Target, a DUF4926 domain-containing protein from Pseudomonadota (residues unprefixed): MKPKINDVVRLICDMLGESLQAGALGVVVEEHSYPEEAYEIEFSSENGKTIAQLALLPNQFVLIAV

Starting antibody Fv (heavy chain H: and light chain L:, each numbered sequentially): VH: QVQLQESGPGLVKPSETLSLTCTVSGGSVDDPANRWGWIRQPPGKGLEWIGSIFDSSTANYNPSLKSRVTISVDTSKNQFSLKMNSMTAADTAVYYCARKEIKILEGESRKIYEVIQYWGQGTLVTVSS VL: QSALTQPPSVSGAPGQRVAISCTGSSANEGGGIAVHWYQQLPRTAPKLLIYGNDNRISGVPDRFSGSQSGTSASLVITGLQPEDEADYFCQSYDSSSSSRVFGTGTKVTVL

Co-folded model of the target and the binder:
């Protein structure tokens, strides 16, 4: 399925420059089509605090059933 | 309903390896929505997170324990396991397996949390000669 | 590892109000503290009561409530009951060390 705004995702690789480990939870907040398909993801800690927001390619995360 | 049951030896000799298994029923260990974790509690003391694993492959560990801990999944048995090397008396504790859950609050924007919702009953592991 | 400090014990008579603080160190960065609260009855596994400071889990009595101000979170029990006698732990996530940290624990005694 194609990611949509408000979908919940898990990161599948470390993003240590952003203090994010694989498994981090995020929400899709924006979709991009240029220069290629990408999604703006807002990642939060397990306690609901925003850690980072960044654009990711579809192969960098997995969708979680809502 | 999800149930978790720890199994393994109650007694481990110093310097040896602890091996514990958590059997999951009422859910699947390879469900990517869940993380599967181990927490321990020395007698009369507080709780210490050991580590967790998701998607059968991606583990995150407590940095103070990382050098001697491995968490793994056996999907054919619907189990996940803890191995902890080089046990000492300080590692005597009740060991819990757990399933983490995603909590979502709807609103102007969606807020997500990850909590330790389901716990096993715990198993005491004593490290003694 | 970052520490979450709780008072070792609090006590109250049945019907009274008790409050349990959970105070983060400077290493728990990212604005105000955010915690989950667990109850541990004697010889049992912990049970989640409240997540994200103030969201009660279904089935938890409304006499349990949580709040946060700055680097401190609080669990309040009103109308204290004998069955509330237990250990209580806060738990948070430290993004700088990627650690899940439990508070030092508070024993609630019902007099």
């Amino acid at each position: 399925m194609k990611p949509k705004i408000n979908d919940v995702v898990r990161l599948i690789c470390d993003m240590l420059g952003e203090s994010l480990q694989a498994g981090a939870l995020g929400v899709v907040v924006e979709e991009h089509s240029y220069p290629e398909e990408a999604y703006e993801i807002e990642f939060s800690s397990e306690n609901g605090k925003t850690i980072a927001q960044l654009a990711l390619l579809p192969n960098q995360f997995v969708l979680i059933a809502v | 309903q999800v149930q978790l049951q720890e199994s393994g030896p109650g007694l481990v000799k110093p310097s040896e390896t602890l091996s514990l298994t958590c059997t999951v029923s009422g859910g699947s260990v390879d469900d990517p929505a869940n993380r599967w974790g181990w927490i321990r509690q020395p007698p009369g003391k507080g709780l210490e997170w050991i580590g967790s694993i998701f998607d059968s492959s991606t583990a995150n560990y407590n940095p103070s324990l990382k050098s001697r801990v491995t968490i793994s999944v056996d999907t054919s048995k619907n189990q996940f396991s803890l191995k902890m090397n080089s046990m000492t008396a300080a590692d005597t504790a009740v060991y819990y397996c757990a399933r983490k859950e995603i909590k979502i609050l709807e609103g102007e924007s969606r807020k997500i949390y990850e909590v330790i919702q389901y716990w096993g009953q715990g198993t005491l592991v004593t490290v003694s000669s | 590892q970052s520490a979450l400090t709780q008072p070792p014990s609090v006590s109250g008579a049945p019907g009274q109000r008790v409050a349990i603080s959970c105070t983060g160190s400077s290493a728990n960065e990212g604005g105000g503290i955010a915690v989950h609260w667990y109850q541990q009855l004697p010889r049992t596994a912990p049970k989640l009561l409240i997540y994200g400071n103030d969201n009660r889990i279904s089935g938890v009595p409304d006499r349990f409530s949580g709040s946060q101000s700055g680097t401190s979170a609080s669990l309040v029990i009103t109308g204290l009951q004998p069955e509330d006698e237990a250990d209580y732990f806060c738990q948070s996530y430290d993004s700088s060390s990627s650690s899940r940290v439990f508070g030092t624990g508070t024993k609630v005694t019902v007099l």

Every structure and every effect on binding below is computed, not measured.

## Mutant 1

Q: H:Arg35 pairs with Glu46 but lies near positive Arg10, H:Phe54 rests on Arg10 and Gly23, H:Ile104 grazes Val8, and H:Arg110 meets Val27 and the Asn6 backbone. What do H:R35L, H:F54Y, H:I104L and H:R110Y do together?

A: Predicted affinity decreases, so the starting design remains the incumbent. All four new side chains pack against the target, but H:Tyr110 loses the hydrogen bond to Asn6. Salt bridges from positions H:35 and H:100 to Glu46, and from H:Glu114 to Arg10, also disappear, which may outweigh the packing.

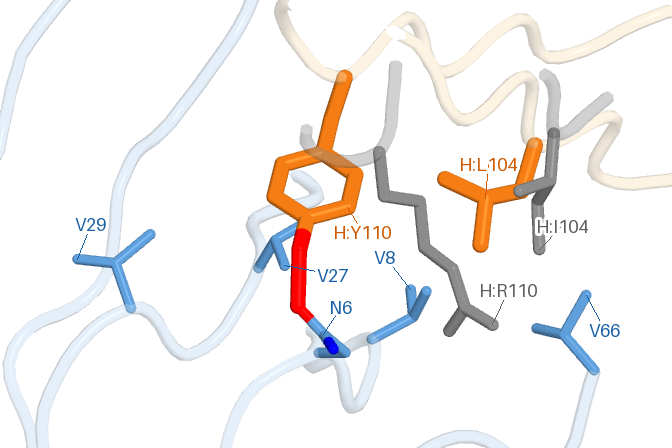
H:R110Y and H:I104L near Asn6, Val8 and Val27, with old side chains gray, new ones orange and target residues blue. The close-ups each come from a single predicted structure, whose polar contacts are dashed; some don't hold up in repeat predictions, and the text doesn't count them.

## Mutant 2

Q: L:Ser95 only brushes Ser19 and Ile51. How does L:S95E fare?

A: It is predicted to be tolerated, and the incumbent stays. The glutamate hydrogen-bonds to Ser45, while L:Gly30 loses its backbone bond to Lys49, perhaps an even trade.

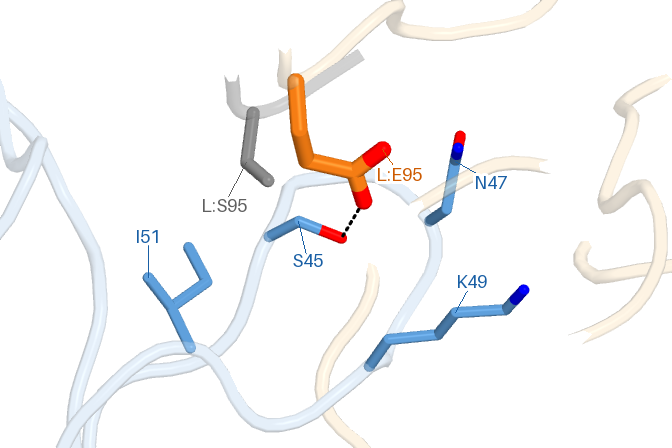
L:S95E near Ser45, Asn47, Lys49 and Ile51.

## Mutant 3

Q: H:Phe54 lies against Arg10 and Gly23, and the L:Gly30 backbone bonds to Lys49. What follows from H:F54L with L:G30D?

A: Predicted affinity increases, and both substitutions enter the incumbent. H:Leu54 keeps the same partners, while L:Asp30 makes no lasting contact. The contacts do not explain the gain.

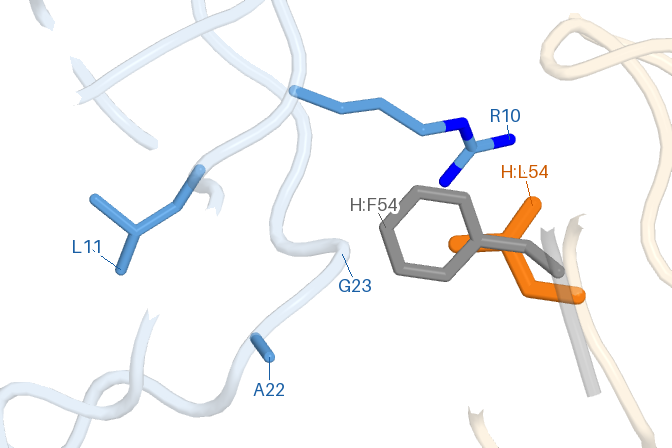
H:F54L near Arg10, Ala22 and Gly23.

## Mutant 4

Q: H:Asn34 grazes Arg10, H:Tyr113 covers Asn47 and Gly48, L:Ser92 hydrogen-bonds to Asn47, and L:Arg100 pairs with Glu46. What about H:N34D, H:Y113I, L:S92T and L:R100K?

A: The mutant underperforms badly in silico. L:Lys100 keeps the salt bridge, but H:Asp34 has no stable partner, H:Ile113 and L:Thr92 make only glancing contact, and H:Glu114 loses its backbone bond to Glu46. A looser hold on the Glu46–Gly48 loop is the likely cost.

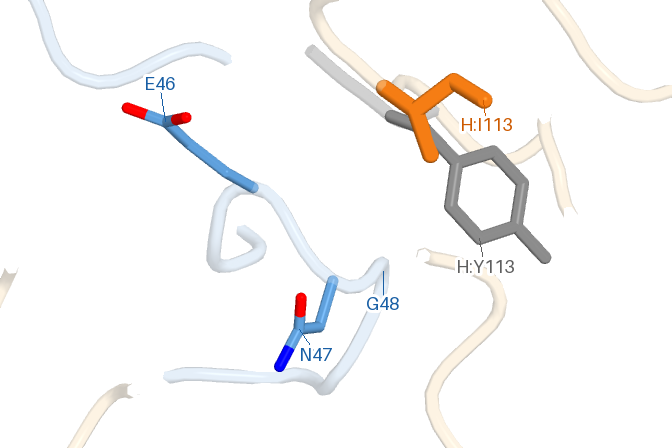
H:Y113I near Glu46, Asn47 and Gly48.

## Mutant 5

Q: The H:Ala33 backbone bonds to Arg10, H:Leu54 rests on Arg10 and Gly23, and L:Gly31 and L:Gly32 skim Lys49. How do H:A33G, H:L54Y, L:G31D and L:G32F compare?

A: Predicted affinity decreases sharply. H:Tyr54 keeps its partners, L:Asp31 gains a backbone bond to Asn47, and L:Phe32 just reaches that residue. However, H:Gly33 and H:Pro32 both release Arg10, possibly because glycine loosens CDR-H1.

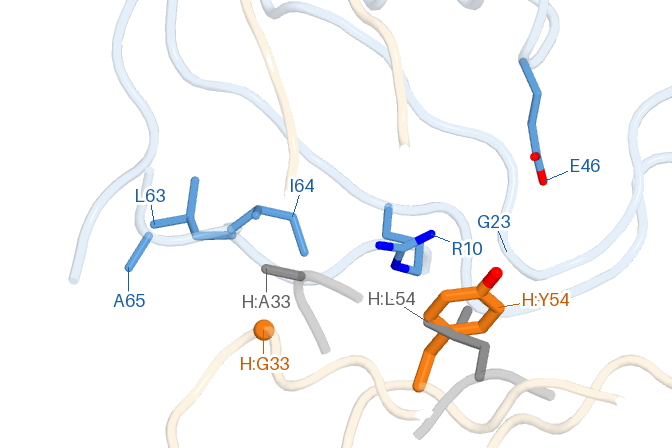
H:L54Y and H:A33G near Arg10, Gly23 and Ile64.

## Mutant 6

Q: H:Pro32 touches Arg10 and Ile64, L:Tyr93 lies on Ser45 and Glu46, and H:Asn60 and L:Ser98 graze Gln21. What comes of H:P32S, H:N60S, L:Y93P and L:S98R?

A: The set is predicted to be very damaging. H:Ser32 keeps the Arg10 backbone bond but leaves Ile64, L:Pro93 leaves Ser45, and H:Ser60 and L:Arg98 find no steady partner. The H:Lys100–Glu46 salt bridge also breaks, so the cost may be spread across several sites.

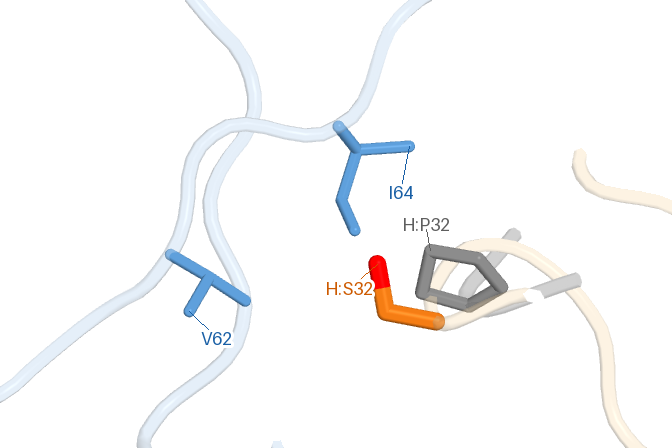
H:P32S near Val62 and Ile64.

## Mutant 7

Q: L:Ser98 sits at the edge of Gln21. What does L:S98R do alone?

A: It is expected to hurt, even though the arginine packs on Gln21. A charged, flexible side chain may be poorly suited to this spot near nonpolar Leu16.

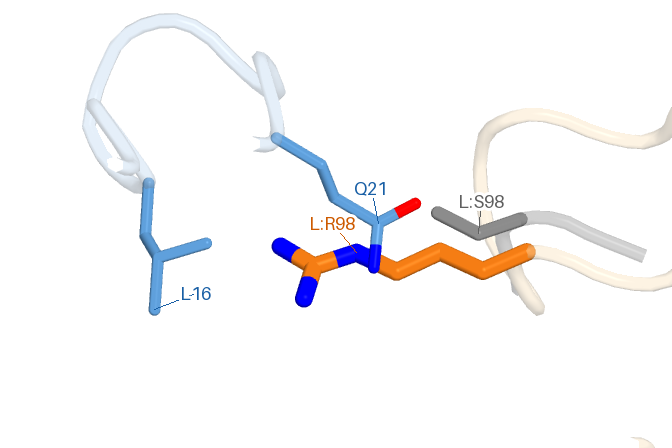
L:S98R near Leu16 and Gln21.

## Mutant 8

Q: H:Arg35 pairs with Glu46, bonds to the Gly23 backbone and sits close to Arg10. What is the effect of H:R35M?

A: The mutant outperforms in silico and becomes the incumbent. Methionine only brushes Arg10, while light-chain contacts with Lys49, Asn47 and Gln21 appear. Relief of repulsion from Arg10 probably outweighs the lost bonds, since H:Lys100 and L:Arg100 still pair with Glu46. Leucine also removed this charge in mutant 1, but alongside other substitutions.

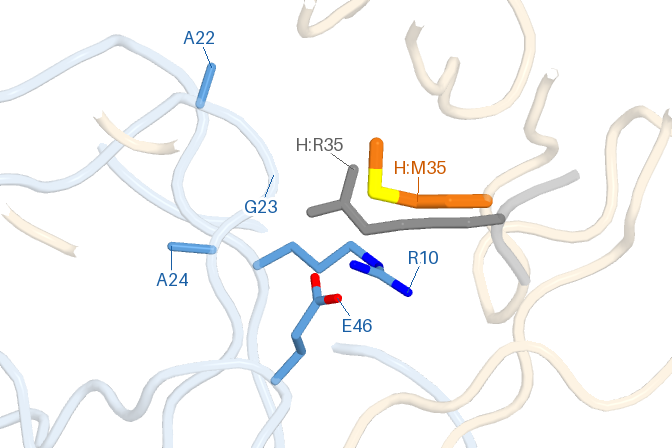
H:R35M near Arg10, Gly23 and Glu46.

## Mutant 9

Q: H:Thr58 rests on Ala22, H:Asn60 on Gln21, and L:Ala34 on Asn47 and Lys49, while the L:Asp30 backbone bonds to Lys49. What happens with H:T58V, H:N60Y, L:D30S and L:A34P?

A: Predicted affinity decreases greatly. H:Val58 and H:Tyr60 keep their partners, but L:Ser30 and L:Pro34 leave Lys49. The antibody shifts, breaking the H:Pro32–Arg10 and H:Lys100–Glu46 bonds. Proline might distort CDR-L1, though its effect is not isolated.

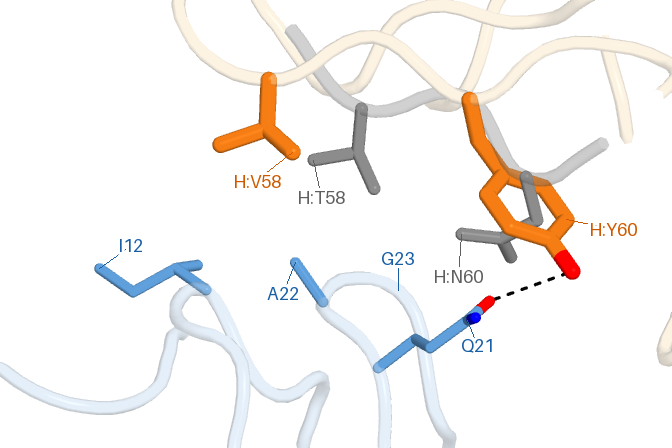
H:N60Y and H:T58V near Gln21 and Ala22.

## Mutant 10

Q: H:Leu54 touches Arg10, H:Tyr113 covers Asn47 and Gly48, L:Asp30 contacts Lys49, and L:Gln91 bonds to Glu46 and Asn47. How do H:L54I, H:Y113I, L:D30H and L:Q91R fare?

A: They are expected to hurt considerably. The binding pose moves: H:Ile54 adds Ile12, H:Ile113 slides to Glu46, and L:His30 and L:Arg91 lose contact. As in mutant 4, weaker recognition of the Glu46–Gly48 loop is a plausible cause.

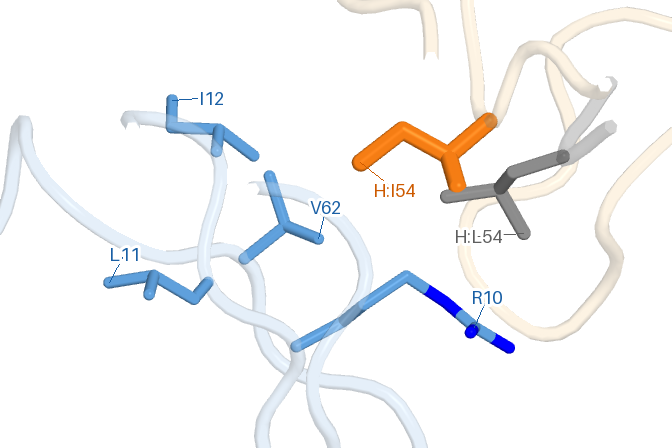
H:L54I near Arg10, Ile12 and Val62.

## Mutant 11

Q: H:Asn60 and L:Ser98 rest on Gln21, the L:Gly32 backbone bonds to Lys49, and L:Arg100 bonds to Gln21 and Glu46. What do H:N60H, L:G32Y, L:S98F and L:R100K do?

A: The combination is predicted to be advantageous, and all four substitutions join the incumbent. L:Phe98 spreads across Leu16, Ser19, Leu20 and Gln21, and H:His60 adds a hydrogen bond to the Ala22 backbone. L:Tyr32 keeps the Lys49 bond, and L:Lys100 keeps the Glu46 salt bridge. Covering the leucines and adding a hydrogen bond could both contribute.

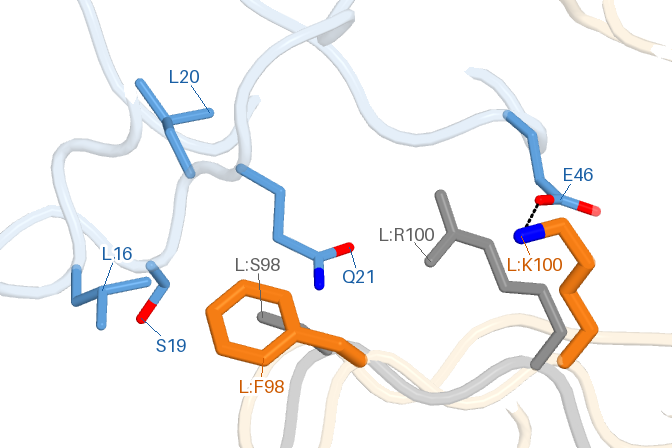
L:S98F and L:R100K near Leu16, Ser19, Leu20, Gln21 and Glu46.

## Mutant 12

Q: H:Leu54 packs against Arg10. What does H:L54E change?

A: Predicted affinity decreases. The glutamate lies on Arg10 and Gly23 without forming a salt bridge, and Arg10 loses its bonds to H:Ala33 and H:Glu114. The added charge seems to disturb an arginine that already has partners.

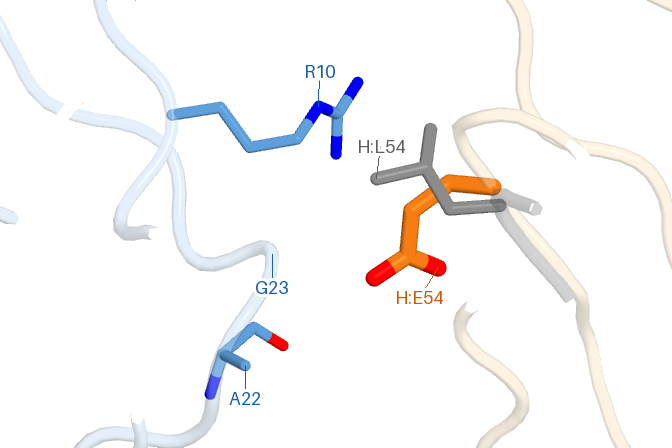
H:L54E near Arg10, Ala22 and Gly23.

## Mutant 13

Q: H:Ile112 lies on Val8, Leu25, Gly26 and Val27, with a backbone bond to Ser44. How does H:I112L compare?

A: Predicted affinity is essentially unchanged, and isoleucine stays. Leucine loses the Ser44 bond but covers the same patch, which suggests that hydrophobic coverage matters more here than branching.

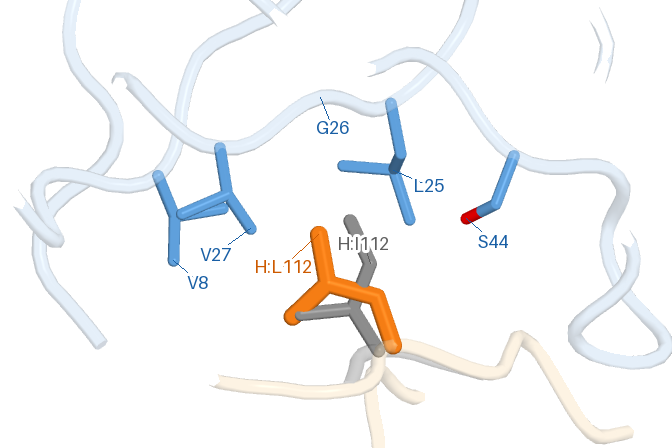
H:I112L near Val8, Leu25, Gly26, Val27 and Ser44.

## Mutant 14

Q: H:Pro32 touches Arg10 and Ile64, while L:His36, L:Gln91 and L:Tyr93 each contact Glu46 and Asn47. What results from H:P32W, L:H36T, L:Q91T and L:Y93R?

A: This mutant underperforms by a wide margin in silico. The antibody repositions, with H:Trp32 on Val62, both threonines out of contact and L:Arg93 scarcely reaching Glu46. Dismantling the hydrogen bonds around Asn47 probably accounts for much of the loss.

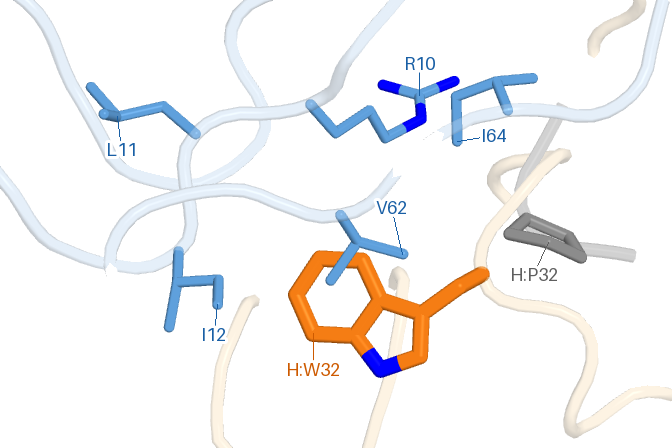
H:P32W near Arg10, Val62 and Ile64.

## Mutant 15

Q: H:Ile102 rests on Leu25, and L:Asn28 grazes Lys49. What about H:I102V with L:N28Y?

A: The pair is predicted to be tolerated, without displacing the incumbent. H:Val102 keeps Leu25 and adds Val66, while L:Tyr28 has no steady contact. A smaller aliphatic side chain apparently suffices at H:102.

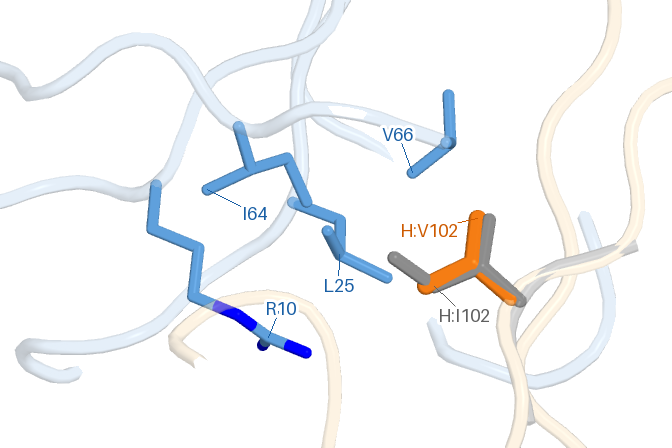
H:I102V near Leu25, Ile64 and Val66.

## Mutant 16

Q: H:Ile102 packs against Leu25. How does H:I102Y fare?

A: It is predicted to be highly damaging. Tyrosine reaches Ile64 as well as Leu25, but H:Ile104 leaves Val66 and H:Ile112 leaves Gly26. The ring is probably too bulky, prying neighboring parts of CDR-H3 off the target.

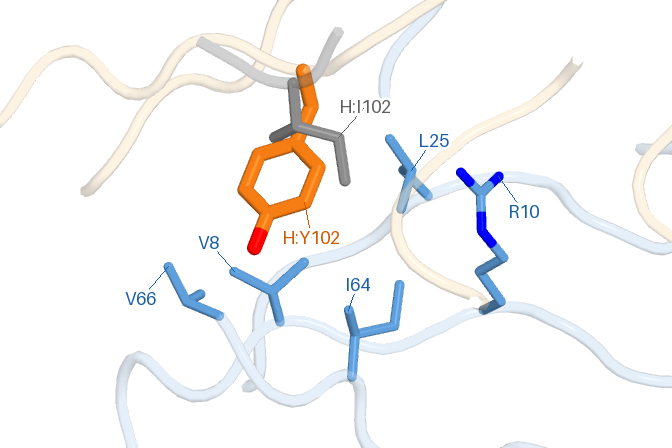
H:I102Y near Val8, Leu25, Ile64 and Val66.

## Mutant 17

Q: H:His60 rests on Gln21 and hydrogen-bonds to the Ala22 backbone. What follows from H:H60L?

A: Predicted affinity decreases steeply. Leucine still touches Gln21, but its side chain cannot hydrogen-bond. The pose shifts and the H:Lys100–Glu46 salt bridge breaks, suggesting that histidine helps set the antibody's orientation.

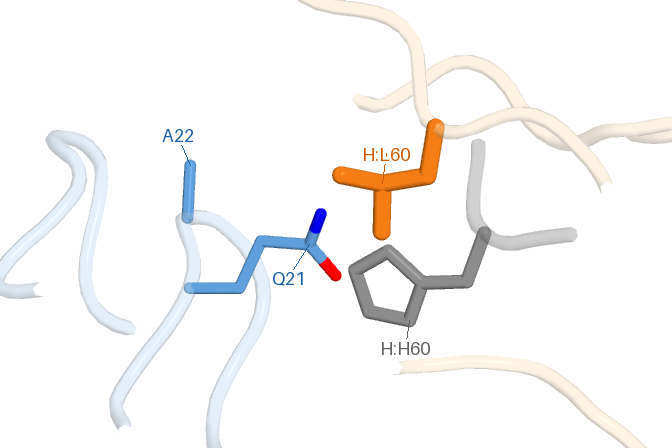
H:H60L near Gln21 and Ala22.

## Mutant 18

Q: In the incumbent, L:Asp30 forms a salt bridge with Lys49. What does the reversion L:D30G do?

A: It is predicted to be neutral, and aspartate is retained. Glycine makes no lasting contact, so the salt bridge seems to add little. This hints that H:F54L drove the gain in mutant 3, although the background has since changed.

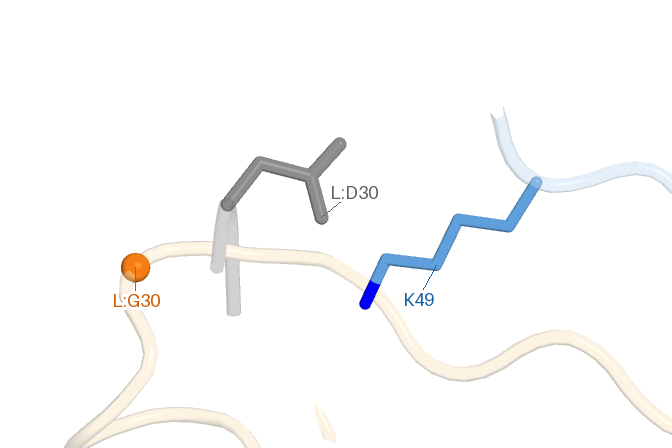
L:D30G near Lys49.

## What the predictions favor

Mutant 11 is the best design overall and far outperforms the start in silico. It carries H:R35M, H:F54L, H:N60H, L:G30D, L:G32Y, L:S98F and L:R100K.

Final sequence: VH: QVQLQESGPGLVKPSETLSLTCTVSGGSVDDPANMWGWIRQPPGKGLEWIGSILDSSTAHYNPSLKSRVTISVDTSKNQFSLKMNSMTAADTAVYYCARKEIKILEGESRKIYEVIQYWGQGTLVTVSS VL: QSALTQPPSVSGAPGQRVAISCTGSSANEDGYIAVHWYQQLPRTAPKLLIYGNDNRISGVPDRFSGSQSGTSASLVITGLQPEDEADYFCQSYDSSSFSKVFGTGTKVTVL

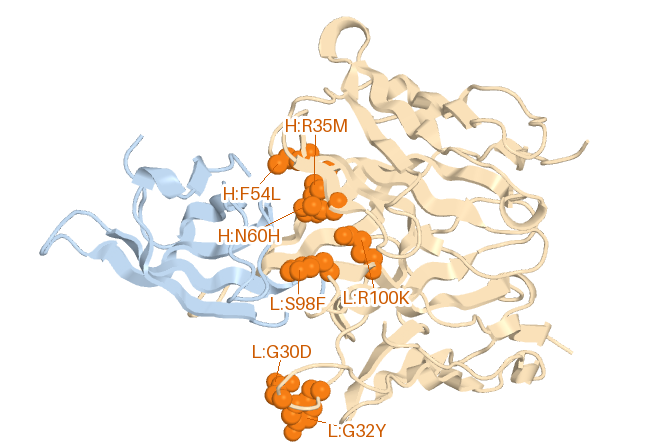
The final complex, with the target pale blue, the binder pale orange and side chains that differ from the start as orange spheres.

The predictions favor a precise polar grip on the Glu46–Gly48 loop. H:Lys100 and L:Lys100 pair with Glu46, L:His36, L:Gln91 and L:Tyr93 hydrogen-bond to Asn47, and H:Tyr113 covers Asn47 and Gly48. Mutants that strip these contacts fare poorly, though always with several substitutions at once.

On the hydrophobic surface around Val8, Leu25 and Val27, the models prefer aliphatic side chains: isoleucine or leucine at H:112, and isoleucine or valine at H:102. Arg10 is best met by the backbone of H:Pro32 and H:Ala33 and a salt bridge from H:Glu114, with uncharged methionine at H:35 and leucine at H:54. Along Leu16–Ala22, the favored pairing is a hydrogen-bonding histidine at H:60 and an aromatic ring at L:98.

The predictions argue against arginine at H:35 or L:98, glutamate at H:54, tyrosine at H:102 and leucine at H:60. Extra polar contacts from L:30 or L:95 are expected to add little.